# Interface edits in a minibinder against a Bacillales GNAT family protein

The binder covers a largely nonpolar surface of its target, a GNAT family protein from Bacillales, made up of an exposed strand, the loop that follows it and the helices on either side.

Target sequence: MSDCTSVWFGQLVDTHQSLAHEDRAHVFGIFRLEDGIHLGMVDFSTLARDGFHWGRVGYTIHNQHWQNGYGTEAVDLAMRIAFDDLNFQRIEAHINLDNEASVRLVERVGMSYECTREEFIFENDEWVDHLVYVKTKHRR

Starting sequence of the 90-residue minibinder: RKTFSFPISSSSLSEEKREKLKKLLKKILSSASSSSSSSSELSEEQREQLRSFFREIMESSSGDEDGSADVVFVQIDESGDFKFHFYRRV

Computed backbone of the complex, before any changes:
């Protein structure tokens, strides 16, 4: 039983390593240092490299930790890592139209509304629109 | 605001402590991917252990107490190492 547990944990590590090694996704766990509480996750998916260096940011911040700006700080920090260490030039956030908390968050980290993509993603048995917010590394 | 990155393999933690830390992190990260279970949260004792590990790593990398941080990002990089990014809130 304990050996199966060790193998399972090893497989999780290998999955994250494989995604990063293949430059498909880069996943971050976020923790508050004061008490060790897990605040959530942030990830970057590579949409295209070559001349684009284009990525998409995703995040899950536990609802009880949205207060006091933890989501904003987490995404802001992750964006800098993505630009500086992961060599993205353009990062997009794709947000459901009614997700006001995410809109406020991405605006606070300096992302700008670019467009609305019609029937962008399949959710809950339907194709739904998404807002596209963007930030680039060298914005003037 | 201050930031720095530190791989677990370069930390001052003993091998035993590194393994305990990896187990705690894997537990949380695996629970986050299933997302629906509140039982996936660490116990108070486990959270205290995690806090102690993060503090020990942070102190060994900064060399003094002025290097305190508020938030840490944990990733598994392309080489398979656990990498920590420490941030102080503004």

Nothing here is measured in a laboratory: every structure and every effect on binding is a computed prediction.

In the starting model, the binder's first strand pairs with the target, with backbone hydrogen bonds from binder Asp70, Val72 and Val74 to target Leu33, Phe31 and Gly29, respectively. The binder's two helices gather around target Phe31 and Leu33, while its second strand lies against target Leu77 and Ile81. Each variant is made from the best design so far, and all edits are in the binder.

(1) For the V72T, Q75V variant, predicted affinity declines sharply from the start. Both positions lie in the first strand, where Val72 rests against target Phe31 and Leu33, and Gln75 against target Phe28. The variant cannot be placed reliably on the target, so its contacts are unknown. A threonine hydroxyl may be costly among nonpolar neighbours, but either edit could be responsible. Neither is kept.

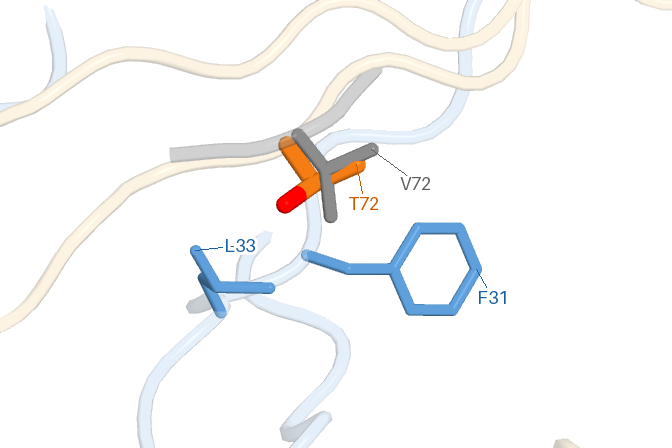
V72T beside target Phe31 and Leu33, with the old side chain in gray, the new one in orange and target residues in blue. The close-ups each come from a single predicted structure, whose polar contacts are dashed; the description keeps to bonds found in a majority of the models.

(2) The V71Y, E78P variant is set against the starting design, and its predicted binding is superior. In the first strand, Val71 only grazes the target, whereas Tyr71 reaches target Leu39, Tyr70, Glu73 and Leu77 and hydrogen bonds to Glu73. In the following loop, Pro78 retains the glutamate's contacts with target Ala20 and His21 and adds a backbone hydrogen bond to target Gln17. The tyrosine plausibly fills unused space and the proline may steady the loop, though their contributions are not separated. Both edits are carried forward.

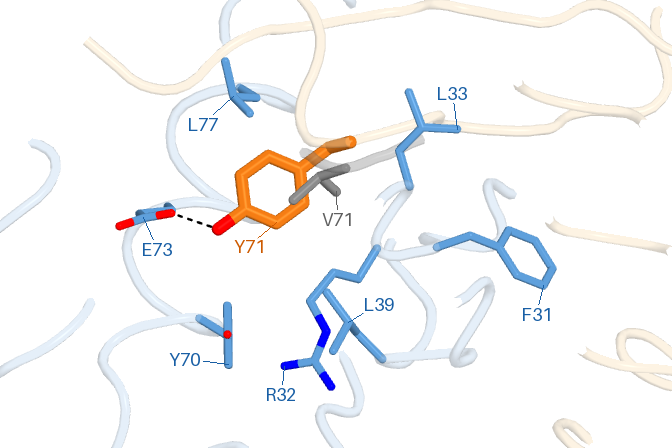
V71Y with target residues including Leu39, Tyr70, Glu73 and Leu77.

(3) Due to I28V and L50Y, the modelled interaction is severely undermined. Val28 in the first helix preserves the isoleucine's contacts with target Phe31 and His38. In the second helix, however, Leu50 touches target Phe31 while Tyr50 finds no stable partner, suggesting that the ring fits poorly. The hydrogen bonds from binder Pro78 and Ser79 to target Gln17 also disappear. The pair is discarded.

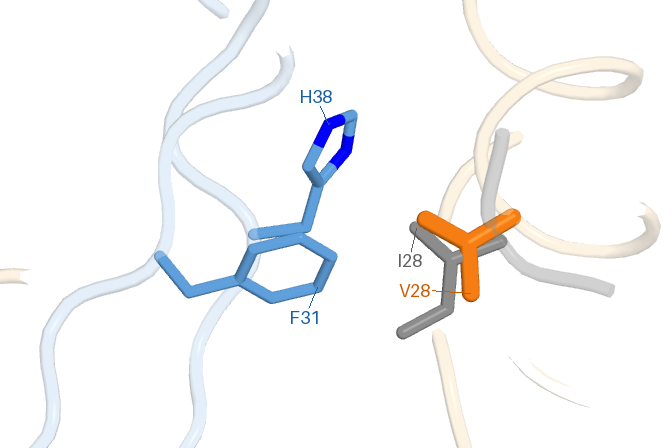
I28V beside target Phe31 and His38.

(4) With A69L and V74I, predicted binding deteriorates greatly relative to the best design so far. Loop residue 69 hardly reaches target Leu33 in either form, and Ile74 keeps the valine's backbone bond to target Gly29 and its contact with Phe31. These local contacts do not explain the loss. Added bulk may displace the nearby binder loop, where Pro78 and Ser79 again release target Gln17. Neither edit is retained.

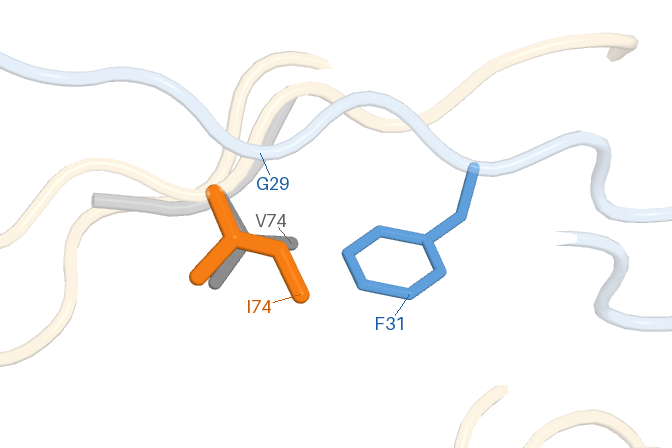
V74I beside target Gly29 and Phe31.

(5) The edits V72I and R89Q are made to the binder, and the predicted outcome is a decline in binding. Ile72 maintains the strand pairing, but its side chain meets target Leu33 where the valine met Phe31. Near the binder's C-terminus, Gln89 still touches target Glu73 but lacks the charge for the arginine's salt bridge. Either difference could account for the decline, and both edits are dropped.

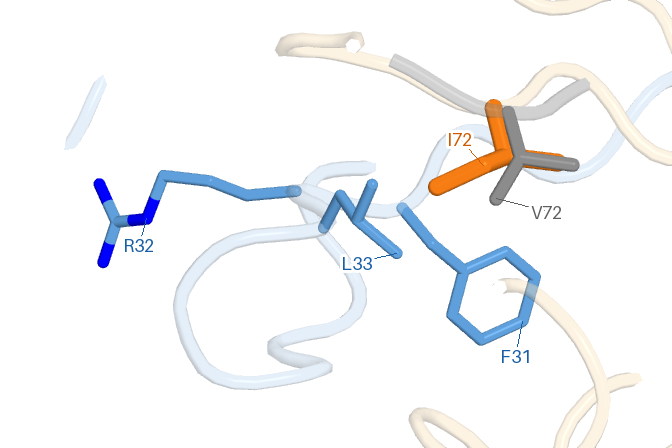
V72I beside target Phe31, Arg32 and Leu33.

(6) For the Y71K, V72D variant, computed affinity falls steeply. The edits remove the ring that lies against target Tyr70 and Leu77 and the valine that touches target Phe31. No dependable bound arrangement emerges, so it is only an inference that this nonpolar stretch accommodates charges poorly. The variant is set aside.

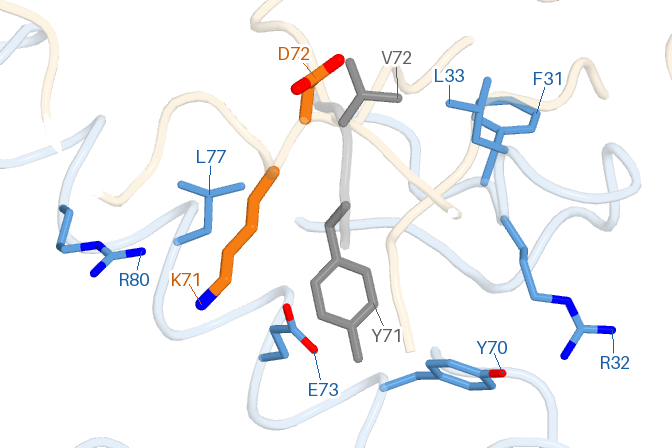
Y71K and V72D with target residues including Phe31, Leu33, Tyr70, Glu73 and Leu77.

(7) The S30L variant is compared with the best design so far, and its predicted binding is essentially indistinguishable. Ser30 in the first helix only brushes target Val13, while leucine settles against target Phe9 and Leu12. The added nonpolar contact brings no evident benefit, and the serine stays.

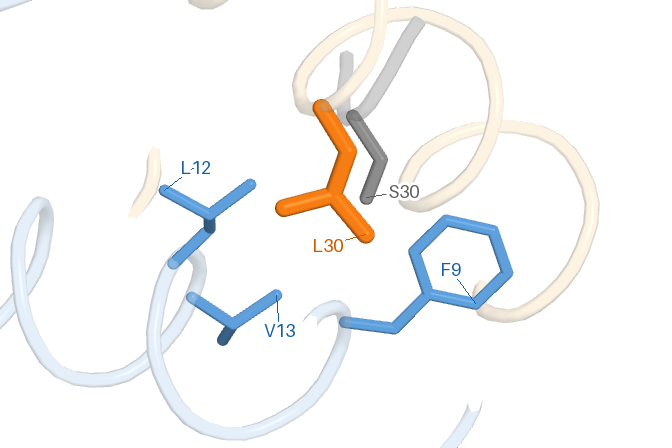
S30L beside target Phe9, Leu12 and Val13.

(8) After S79Q and R89K, the modelled interaction is largely undisturbed. Loop residue 79 bonds to target Gln17 through its backbone, which glutamine does as serine did. Lys89 preserves the arginine's salt bridge with target Glu73, consistent with either positive side chain serving here. The edits are not adopted.

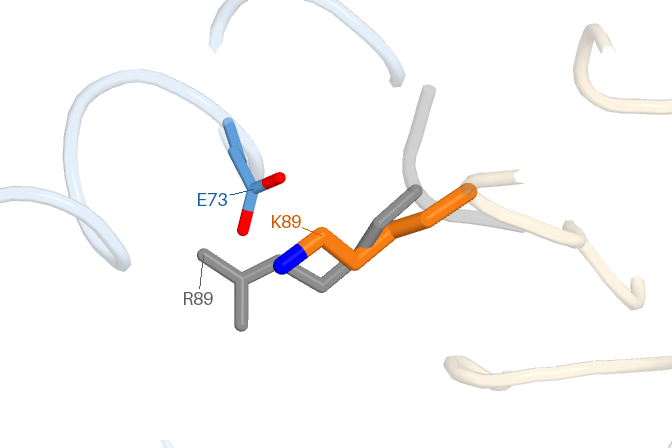
R89K beside target Glu73.

(9) With L50E and P78V, predicted binding deteriorates markedly. Glu50 gives up nearly all of the leucine's contact with target Phe31. Val78 still touches target Ala20, but its backbone bonds to target His21 in place of Gln17. The binder shifts as a whole, and its Leu25 and Ala32 leave target Phe31 and Met41, respectively. As in variant 3, losing Leu50 may disrupt the nonpolar cluster, although neither variant isolates this position. The pair is rejected.

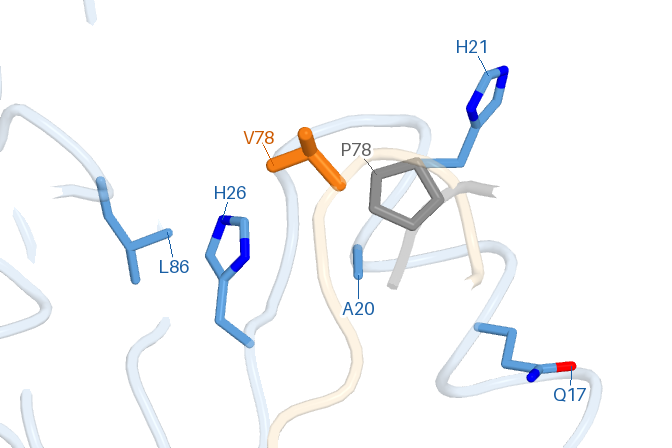
P78V with target residues including Gln17, Ala20 and His21.

(10) The binder receives F54L and F73Q, and the computed outcome is weaker binding. Leu54 in the second helix keeps the phenylalanine's contact with target Leu33 but not with Phe31. In the first strand, Phe73 spans target Phe28, Ile30, Ala74, Leu77, Ala78 and Ile81, whereas Gln73 lies against only Ile30 and Leu77 and hydrogen bonds to the Ala74 backbone. That bond apparently cannot compensate for the reduced nonpolar contact. Both phenylalanines remain.

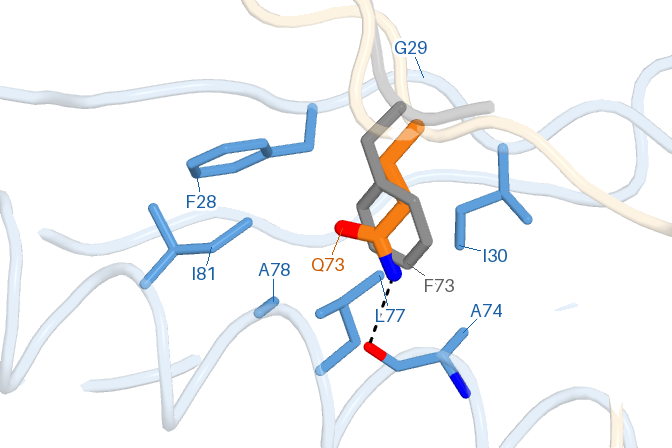
F73Q with target residues including Phe28, Ile30, Ala74, Leu77, Ala78 and Ile81.

(11) For the D70E, Y71N variant, expected affinity drops substantially. Glu70 makes the same backbone bond to target Leu33 as the aspartate. Asn71 loses the tyrosine's contacts with target Tyr70, Glu73 and Leu77 and merely skims the surface around target Leu39. Together with variants 2 and 6, this points to the value of a large ring at position 71, though a second edit is present each time. Neither edit is kept.

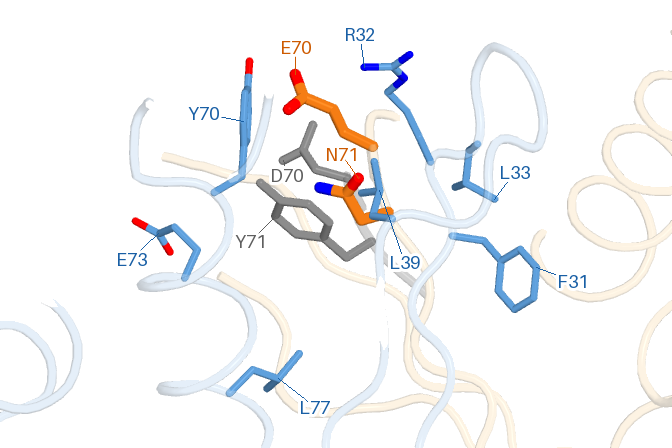
Y71N and D70E with target residues including Leu33, Leu39, Tyr70, Glu73 and Leu77.

(12) The V74L, D77S variant is set against the best design so far, and its predicted binding is inferior. Leu74 retains the valine's contacts with target Gly29 and Phe31, and residue 77, at the strand's end, stays marginal to the interface. Binder Pro78 and Ser79 lose their bonds to target Gln17, with Pro78 bonding to target His21 instead. The resemblance to variant 4 suggests limited room at position 74. The variant is discarded.

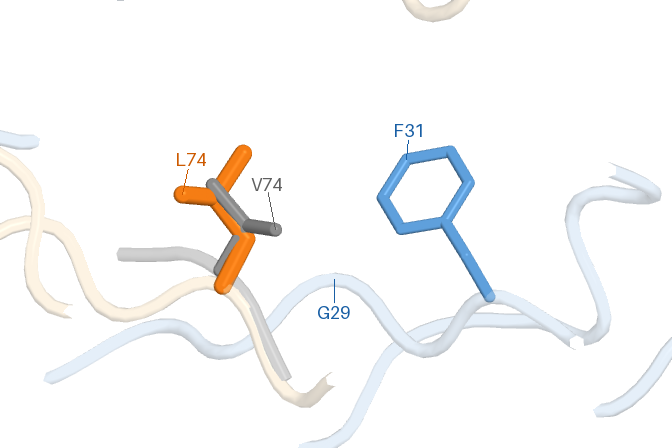
V74L beside target Gly29 and Phe31.

(13) Following I28A and E41A, the modelled interaction is about as strong as before. Ala28 loses the isoleucine's contact with target His38 but still meets Phe31, which binder Leu29 now also touches. Loop residue 41 has no lasting target contact in either form. Tolerance of alanine at position 28 makes L50Y the likelier cause of the loss in variant 3. Neither edit is carried forward.

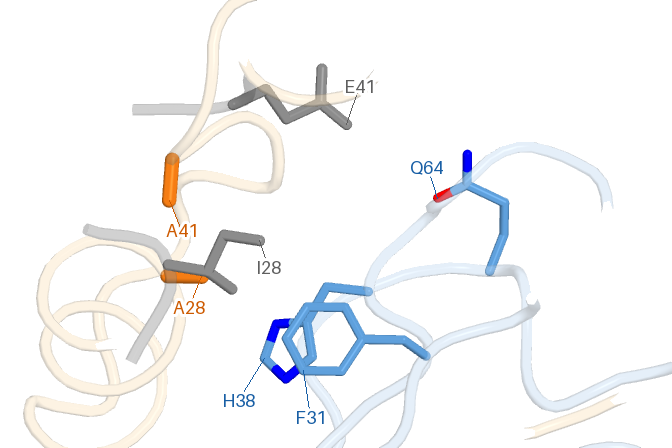
I28A and E41A with target Phe31, His38 and Gln64.

(14) With R55L, predicted binding improves relative to the best design so far. Arg55 in the second helix makes only glancing contact with target Leu33 and Glu34, whereas leucine sits against Leu33. Binder Arg51 also gains a hydrogen bond to the target Leu33 backbone. Better burial of Leu33 probably outweighs the lost contacts of binder Val72 with target Phe31 and binder Ser79 with target Gln17. This single edit is kept.

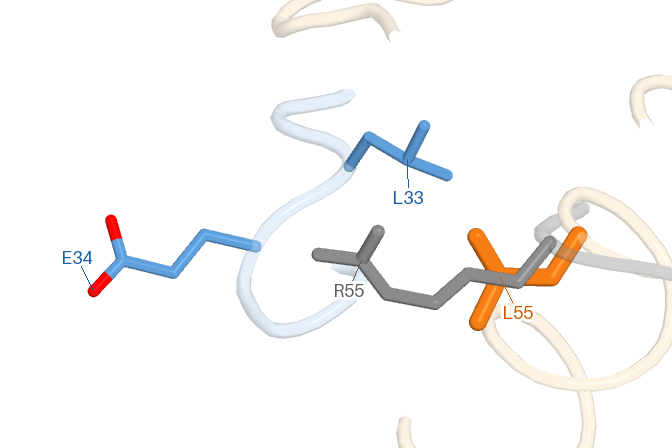
R55L beside target Leu33 and Glu34.

(15) The edit R51W is made in the second helix, and the predicted outcome is no appreciable change in binding. Tryptophan keeps the arginine's hydrogen bond to the target Leu33 backbone, loses the one to Glu34, and lies along target Glu34, Asp35 and Gly36. Binder Leu55 and Met58 withdraw from target Leu33 while contacts form elsewhere, so gains and losses may cancel. Arg51 stays.

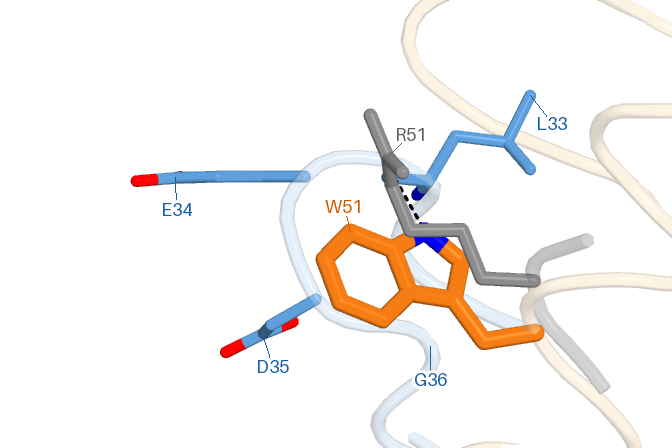
R51W beside target Leu33, Glu34, Asp35 and Gly36.

(16) For the E59R, H85R variant, predicted affinity improves. In the second strand, binder Arg85 keeps the histidine's contact with target Ile81 and adds a salt bridge to target Asp85. Residue 59 in the second helix has no persistent target contact before or after. The salt bridge is therefore the more plausible explanation, although it is not tested alone. Both edits are kept.

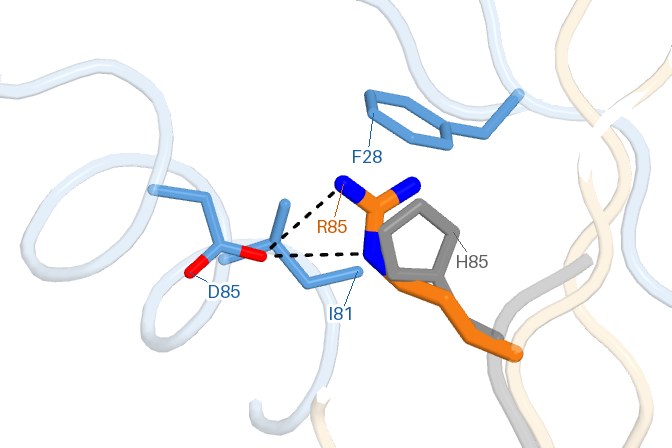
H85R beside target Phe28, Ile81 and Asp85.

Variant 16 is the best design overall, carrying R55L, E59R, V71Y, E78P and H85R. Its interface is modelled with confidence, and it is predicted to bind far better than the starting design.

Final sequence: RKTFSFPISSSSLSEEKREKLKKLLKKILSSASSSSSSSSELSEEQREQLRSFFLEIMRSSSGDEDGSADYVFVQIDPSGDFKFRFYRRV

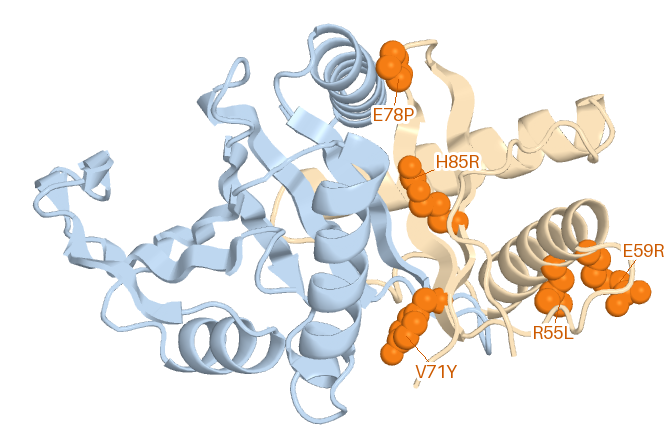
The final complex, with the target in pale blue, the binder in pale orange and side chains that differ from the start as orange spheres.

Against this target, the predictions favor a binder strand that pairs with target Gly29, Phe31 and Leu33 and alternates aromatic residues with valines. Binder Tyr71 and Phe73 reach the target helix bearing Leu77, while Val72 and Val74 fit closely along the paired strand. Nonpolar helix residues, notably binder Leu50, Phe54 and Leu55, cover target Phe31 and Leu33. At the margins, the favored design has Pro78 near target Gln17, and positive side chains at binder positions 85 and 89 opposite target Asp85 and Glu73.

The evidence on what to avoid comes from paired edits. It argues against polar or larger replacements for binder Val72, extra bulk at 74, tyrosine or glutamate at 50, loss of the charge at 89, and removal of the rings at 54, 71 and 73.